# Side-chain replacements in a minibinder against a Spiribacter halobius protein

The target was the exonuclease domain-containing protein from Spiribacter halobius.

Target sequence: MTEHPAPLPCFIDVEASGIAPDSYPVEVAWSKPDGSVTDCLIAPVDYWTHWDANAEAIHGIPRELAVREGESVERVTLRLNAALGQVGVAYSDASALDGWWLDVLFEAAGLLPEFRVAPAIEVFPDTTLAALEGYKEAAYQRIGGQRHRAETDVRALLEAYRLASQGAGQR

Starting binder sequence: MTKEEKREAVKRLEKKLKEQAEGLSEKEREAFISEAEKLIEAKDKYSDEPEEVSNEFFDVFKNELEKLKQ

All structures and binding effects described here were computed rather than measured.

## 1. Lys6 to Trp

Lys6, in the binder's first helix, was replaced by Trp. The starting design had no reliable pose, so its contacts were unknown. Relative to this parent, the replacement weakened the predicted interaction and was dropped. The variant could not be placed reliably either, leaving no structural explanation.

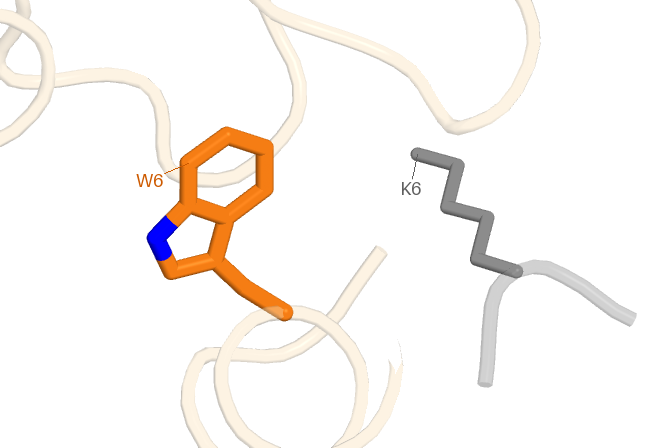
Lys6 to Trp, with the old binder overlaid on the new pose and no target residue near enough to draw; close-ups show old side chains in gray, new ones in orange and target residues in blue. The close-ups each come from a single predicted structure, whose polar contacts are dashed; the text follows the consensus of the predictions, so the two can differ.

## 2. Leu13 to Phe

Leu13, also in the first helix and without assignable contacts, became Phe. The variant was predicted to outperform the parent and took its place. The binder now had a defined pose, with Phe13 against target Leu97 and Trp100. The larger, flat ring probably anchored it on this hydrophobic patch.

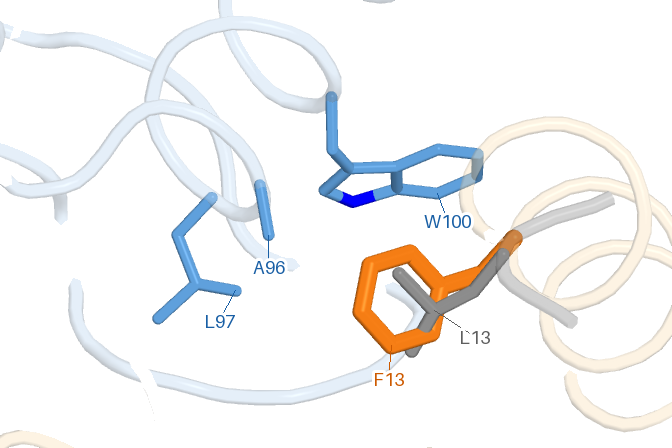
Leu13 to Phe, with target Ala96, Leu97 and Trp100.

## 3. Lys27 to Gln

Lys27, in the second helix, only grazed target Pro125 and Thr127. Replacing it with Gln likely disfavored complex formation, and Lys stayed. Gln27 met target Ile121 and hydrogen-bonded to the Thr127 backbone, but binder Lys16, Gln20 and Glu30 lost contacts with target Asp103, Ser95 and Leu129, respectively. Those losses may have outweighed the gains.

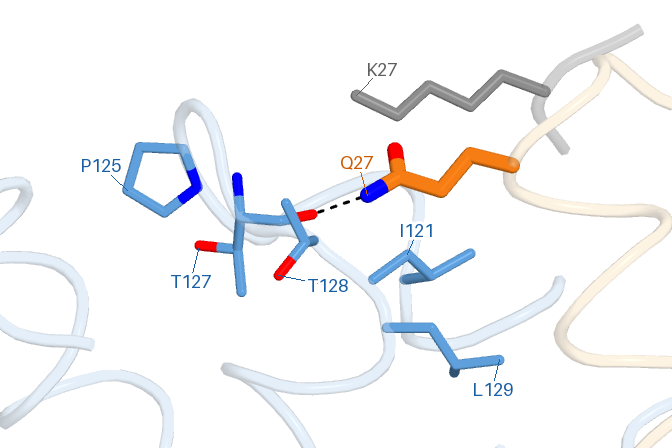
Lys27 to Gln, with target Ile121, Pro125, Thr127, Thr128 and Leu129.

## 4. Phe13 to Tyr

Phe13, resting on target Leu97 and Trp100, became Tyr. The modelled result was a loss of binding, so Phe was retained. Tyr13 kept Trp100 but not Leu97, and binder Gln20 lost its hydrogen bond to the target Ser95 backbone. The added hydroxyl probably suited this nonpolar site poorly.

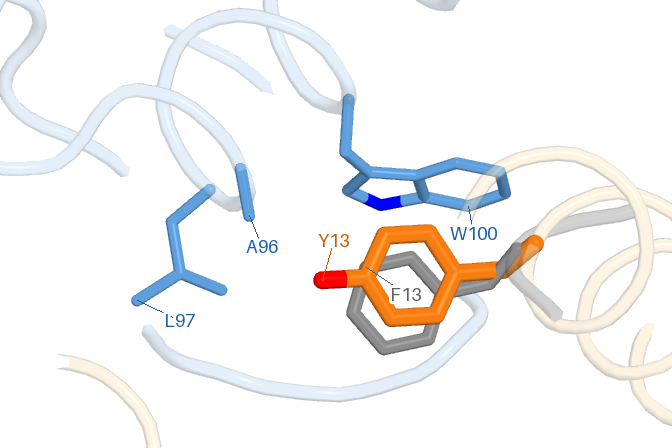
Phe13 to Tyr, with target Ala96, Leu97 and Trp100.

## 5. Arg12 to Val and Phe57 to Ile

Arg12 lay against target Trp100 and formed a salt bridge with Glu107. Phe57, in the third helix, touched target Ile19, Ala20, Pro21 and Trp100. Replacing them with Val and Ile, respectively, made the predicted interaction much weaker, and the pair was rejected. No reliable pose remained. Losing the charge, the broad aromatic surface or both could have been responsible.

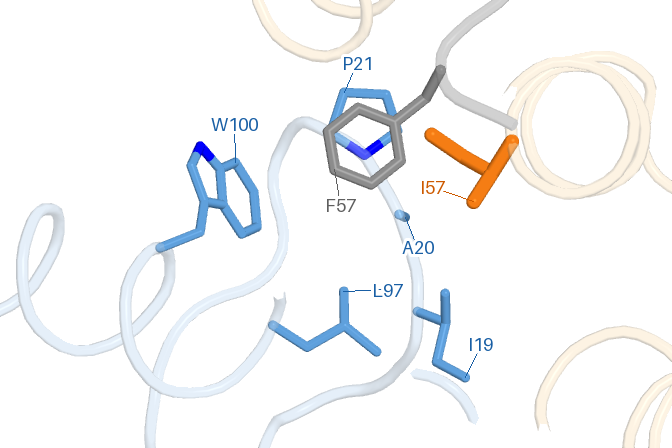
Phe57 to Ile, with target Ile19, Ala20, Pro21, Leu97 and Trp100.

## 6. Lys45 to Pro

Lys45, late in the second helix, had no persistent target contact and became Pro. The variant was predicted to perform about like the parent and was not adopted. Pro45 made no lasting contact either, while binder Tyr46 left target Ile58 and binder Phe57 left target Trp100. Proline may have been tolerated because it fell near the helix end.

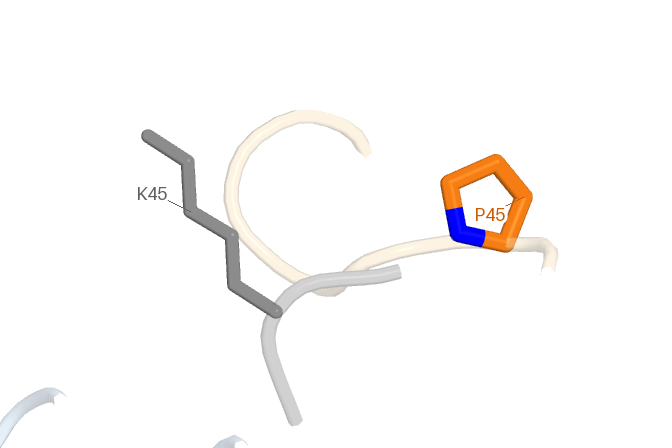
Lys45 to Pro, with the old binder overlaid on the new pose and no target residue near enough to draw.

## 7. Ala31 to Leu

Ala31, in the second helix, sat against target Ile121 and Leu129. Its replacement by Leu likely hindered complex formation, so Ala stayed. The variant had no dependable pose, perhaps because a space that accommodated a methyl group was too tight for Leu.

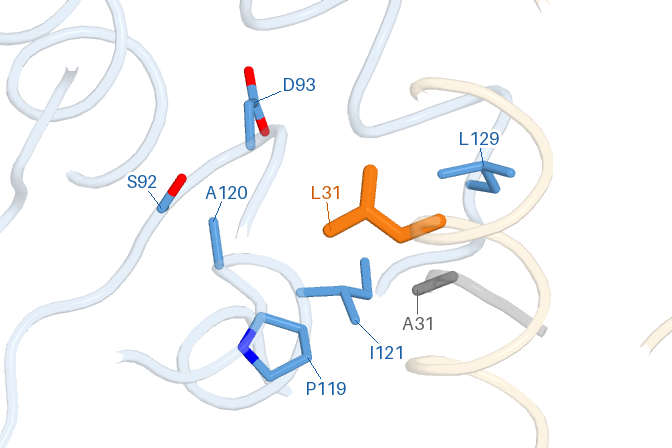
Ala31 to Leu, with nearby target residues including Pro119, Ile121 and Leu129.

## 8. Phe32 to Arg and Ser47 to Val

Phe32, in the second helix, contacted target Ala96 and Pro119, while Ser47, in the following loop, brushed target Asp52 and Asn54. With Arg and Val in their respective places, computed binding improved, and this variant became the parent.

Arg32 kept Ala96 and hydrogen-bonded to target Ser95, whereas Val47 had no consistent contact. Binder Glu28 and Ala31 picked up target Pro119, though Phe13 lost target Leu97. Arginine's aliphatic stem and polar tip plausibly suited this mixed surface, but the two replacements were not separated.

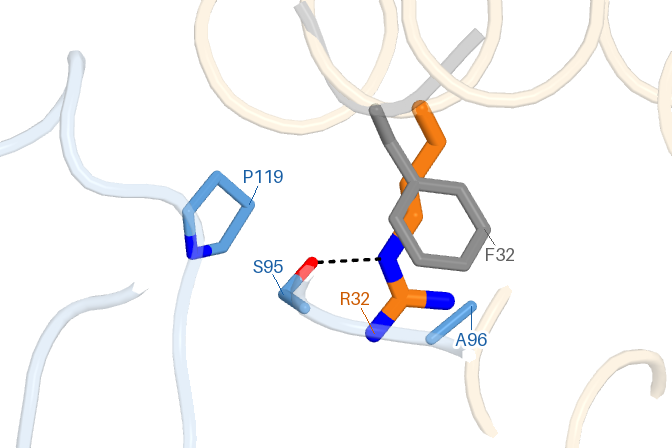
Phe32 to Arg, with target Ser95, Ala96 and Pro119.

## 9. Phe13 to Leu and Arg32 to Phe

Phe13, now against target Ala96 and Trp100, reverted to Leu. Arg32, which touched target Ser95 and Ala96, reverted to Phe. The predicted interaction was much weaker than the parent's, and neither was kept. Leu13 reached only Trp100, and Phe32 held Ala96 without the Ser95 hydrogen bond. Both losses probably mattered, although their shares were unknown.

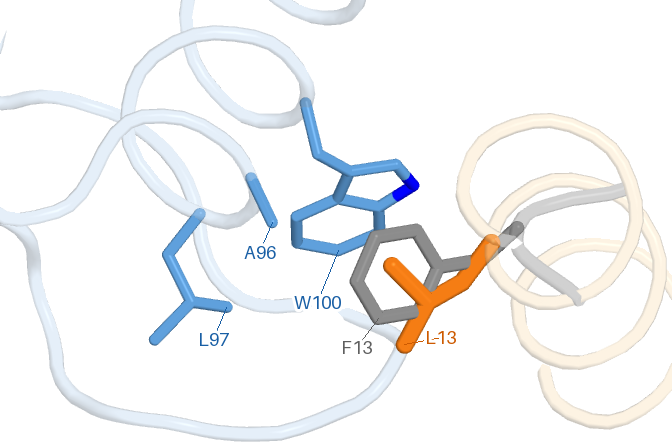
Phe13 to Leu, with target Ala96, Leu97 and Trp100.

## 10. Glu28 to Ala and Asp48 to Gly

Glu28, in the second helix, lay on target Pro119 and Glu122, bringing two negative charges together. It became Ala, while Asp48, a loop residue without stable target contacts, became Gly. The variant was predicted to outdo the parent, and both replacements were carried forward.

Ala28 preserved both contacts without the like charge, and Gly48 had no stable contact. Relief of repulsion was a plausible cause, though added loop flexibility could also have contributed.

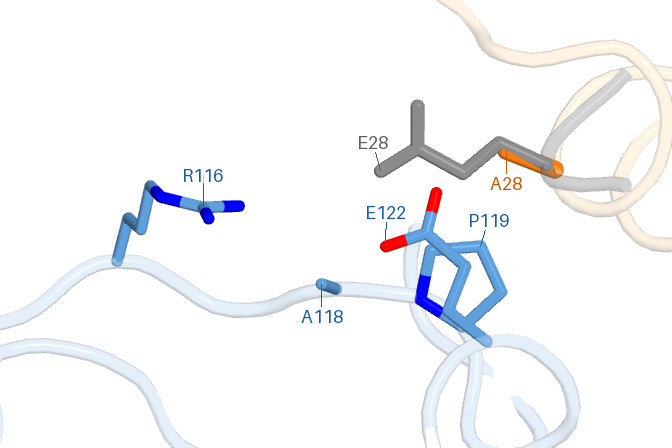
Glu28 to Ala, with target Arg116, Ala118, Pro119 and Glu122.

## 11. Ser54 to Thr

Ser54, in the third helix, made only marginal contact with target Pro21. Replacing it with Thr likely favored complex formation, and the variant became the parent. Thr54 rested on target Ala20, suggesting that its extra methyl group filled a small gap beside that loop.

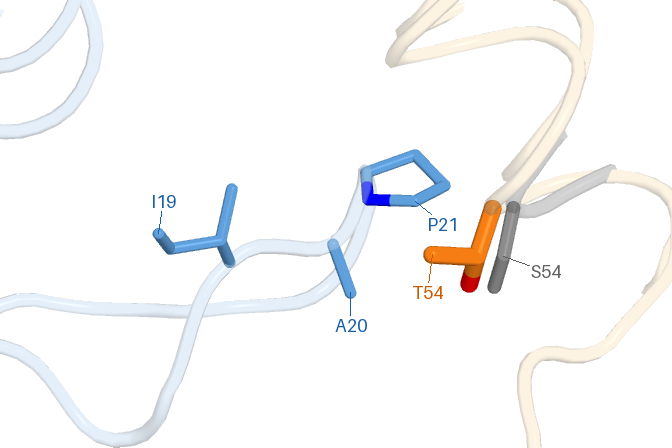
Ser54 to Thr, with target Ile19, Ala20 and Pro21.

## 12. Leu24 to Phe and Phe61 to Met

Leu24, in the loop after the first helix, had no lasting target contact and became Phe. Phe61, in the third helix, touched target Leu97 and became Met. Together they gave a modelled improvement in binding and were kept.

Phe24 reached target Pro119, while Met61 only skimmed Leu97. Binder Phe13 regained Leu97, and binder Gln20 hydrogen-bonded to the target Ser95 backbone, although a few other contacts lapsed. The new ring-on-proline contact may have helped, as may extra room around Leu97.

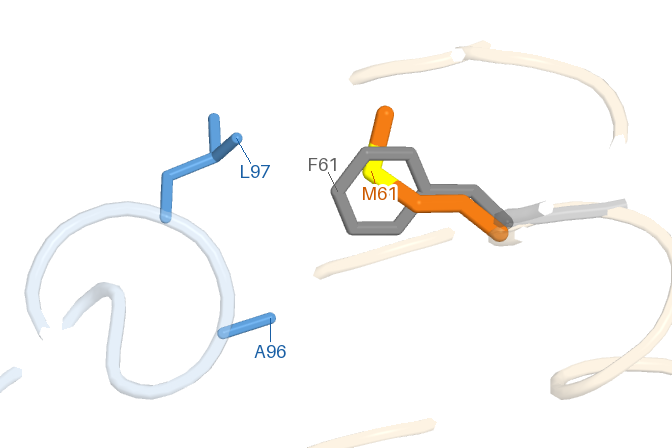
Phe61 to Met, with target Ala96 and Leu97.

## 13. Lys6 to Phe and Phe24 to Trp

Lys6 lay along target Pro21 and Asp22, forming a salt bridge with the latter, and Phe24 covered target Pro119. Replacing them with Phe and Trp, respectively, greatly weakened the predicted interaction, so the parent stood.

Phe6 kept only Pro21. Trp24 still touched Pro119, but binder Ala28 no longer did, and binder Arg32 and Asp44 lost hydrogen bonds to target Ser95 and Asn54. The missing salt bridge, crowding by the larger ring or both could have explained the drop.

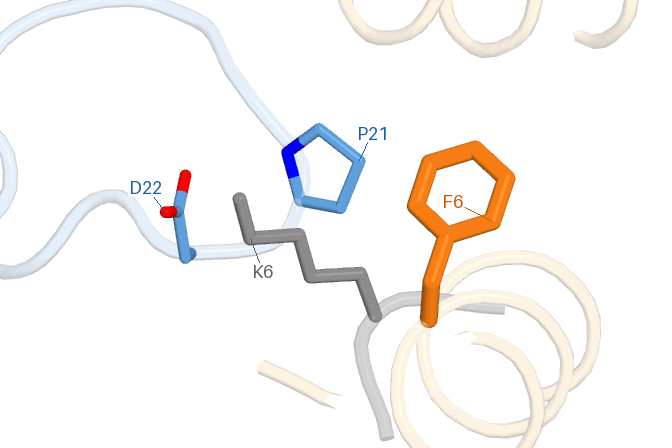
Lys6 to Phe, with target Pro21 and Asp22.

## 14. Ala28 to Glu and Val47 to Ser

Ala28, against target Pro119 and Glu122, reverted to Glu. Val47, in light contact with target Ile19, Asp52 and Asn54, reverted to Ser. The variant was predicted to underperform the parent and was discarded.

Ser47 made a backbone hydrogen bond to Asn54, but Glu28 again placed a negative charge beside Glu122. Binder Lys16 also lost its packing against target Asp103. The result fitted the repulsion inferred in variant 10, without isolating it.

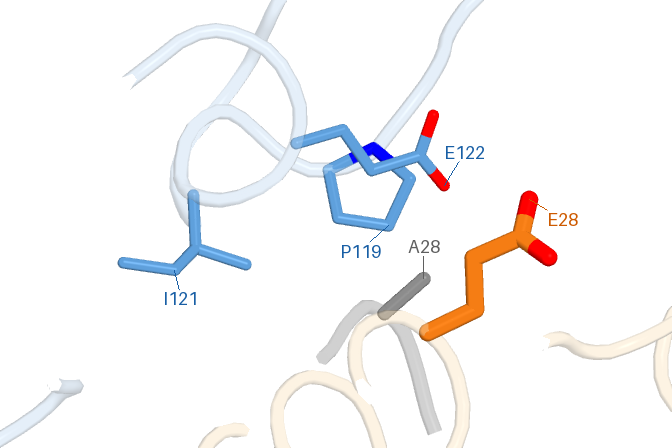
Ala28 to Glu, with target Pro119, Ile121 and Glu122.

## 15. Phe13 to Leu and Arg32 to Phe

These reversions were repeated in the newer parent, where Phe13 touched target Leu97 and Trp100, and Arg32 engaged target Ser95 and Ala96. The pair likely disfavored complex formation and was not retained.

Leu13 again reached only Trp100. Phe32 spread across target Ser95, Ala96 and Pro119 but could not supply the hydrogen bond, while binder Arg12 and Leu39 lost target Trp100 and Ile19. Wider packing at position 32 apparently did not cover the losses.

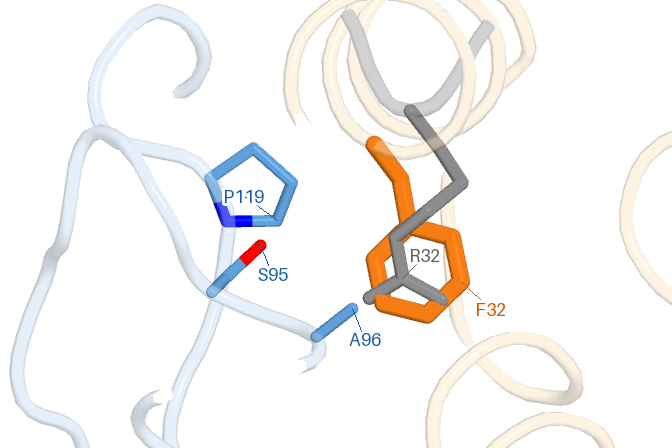
Arg32 to Phe, with target Ser95, Ala96 and Pro119.

## 16. Ser25 to Val

Ser25, in the loop before the second helix, hydrogen-bonded to target Glu122. With Val there, the computed result was a large loss of binding, and Ser stayed. The binder adopted a different pose, with Val25 just grazing target Tyr47. Removing the hydroxyl probably released an anchor, although branched Val may also have strained the loop.

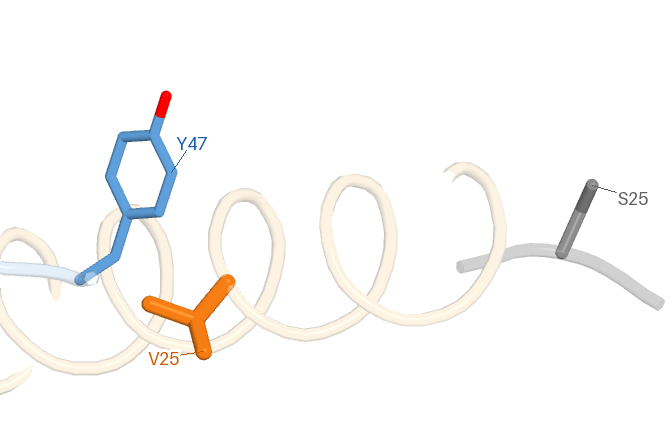
Ser25 to Val, with the old binder overlaid on the new pose and target Tyr47 drawn.

## 17. Arg32 to Gln and Gly48 to Ser

Arg32, which bonded to target Ser95 and leaned on Ala96, became Gln. Gly48, whose backbone now hydrogen-bonded to target Asp52, became Ser. The predicted interaction was weaker than the parent's, and both were dropped.

Gln32 kept the Ser95 bond but lost Ala96, while Ser48 retained the backbone bond and added a side-chain one to Asp52. The extra bond evidently did not suffice. The cost may have come from lost packing or charge at position 32, or from a stiffer loop.

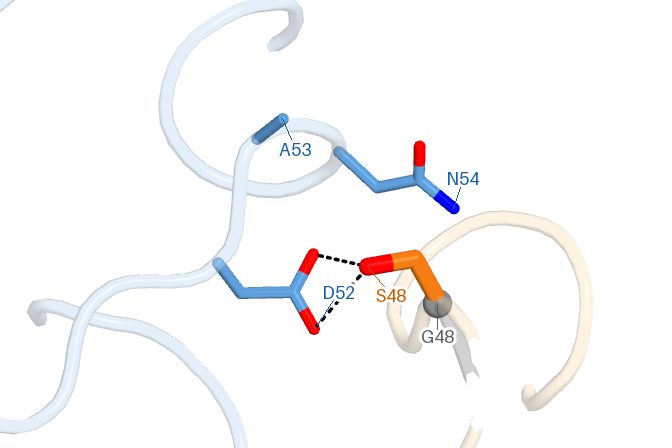
Gly48 to Ser, with target Asp52, Ala53 and Asn54.

## 18. Arg32 to Phe and Glu35 to Lys

Arg32, still on target Ser95 and Ala96, became Phe. Glu35, a helical turn away, touched target Ala94 and hydrogen-bonded to both the backbone and side chain of Ser95; it became Lys. The variant was predicted to fall far short of the parent and was rejected.

Phe32 had no persistent contact, Lys35 kept only Ala94, and binder Leu39 lost target Leu97. The pair stripped both positions of their hydrogen bonds to Ser95, which probably loosened the second helix.

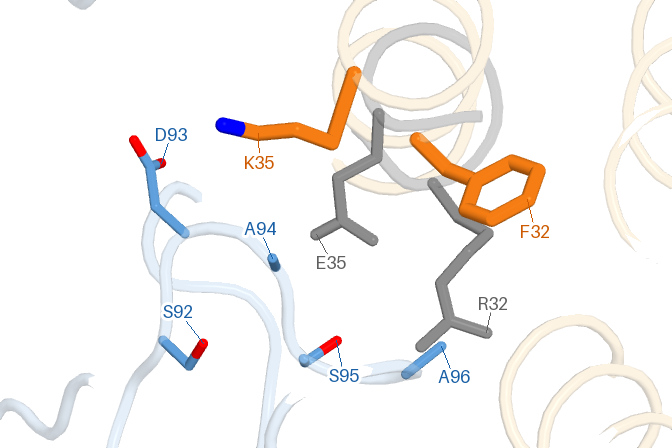
Glu35 to Lys and Arg32 to Phe, with target Ser92, Asp93, Ala94, Ser95 and Ala96.

## The best design and what the predictions favored

Variant 12 was the best overall, with a confidently modelled interface and far better predicted binding than the start. It carried Phe13, Phe24, Ala28, Arg32, Val47, Gly48, Thr54 and Met61.

Final binder sequence: MTKEEKREAVKRFEKKLKEQAEGFSEKAREARISEAEKLIEAKDKYVGEPEEVTNEFFDVMKNELEKLKQ

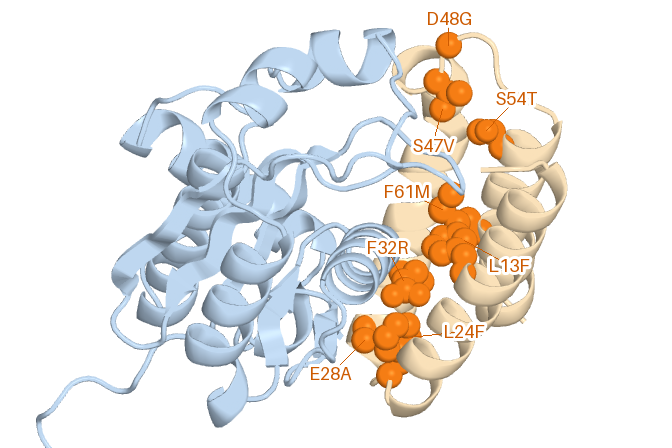
The final complex, with the target in pale blue, the binder in pale orange and side chains that differ from the start as orange spheres.

The predictions favored nonpolar cover for target Leu97, Trp100 and the Ile19 to Pro21 loop. Binder Phe13 was preferred to Leu or Tyr, and Thr54 to Ser. Phe57 spanned both patches, though it was never replaced alone. Near target Pro119 and Ile121, the favored arrangement was Phe24 with small side chains at positions 28 and 31.

Around this core, the models favored matched polar partners: binder Arg32 and Glu35 for target Ser95, Ser25 for target Glu122, and Lys6 and Lys16 for target Asp22 and Asp103. Lys27 was preferred to Gln, and the backbone of binder Asp44, Lys45 and Gly48 engaged target Asn54 and Asp52.

The predictions argued against a hydroxyl on the ring at position 13, bulk at 31 and Val at 25. Less certainly, since the evidence came mostly from paired replacements, they also disfavored an acid at 28, Trp at 24, an aromatic at 6 and giving up the hydrogen bonds to target Ser95.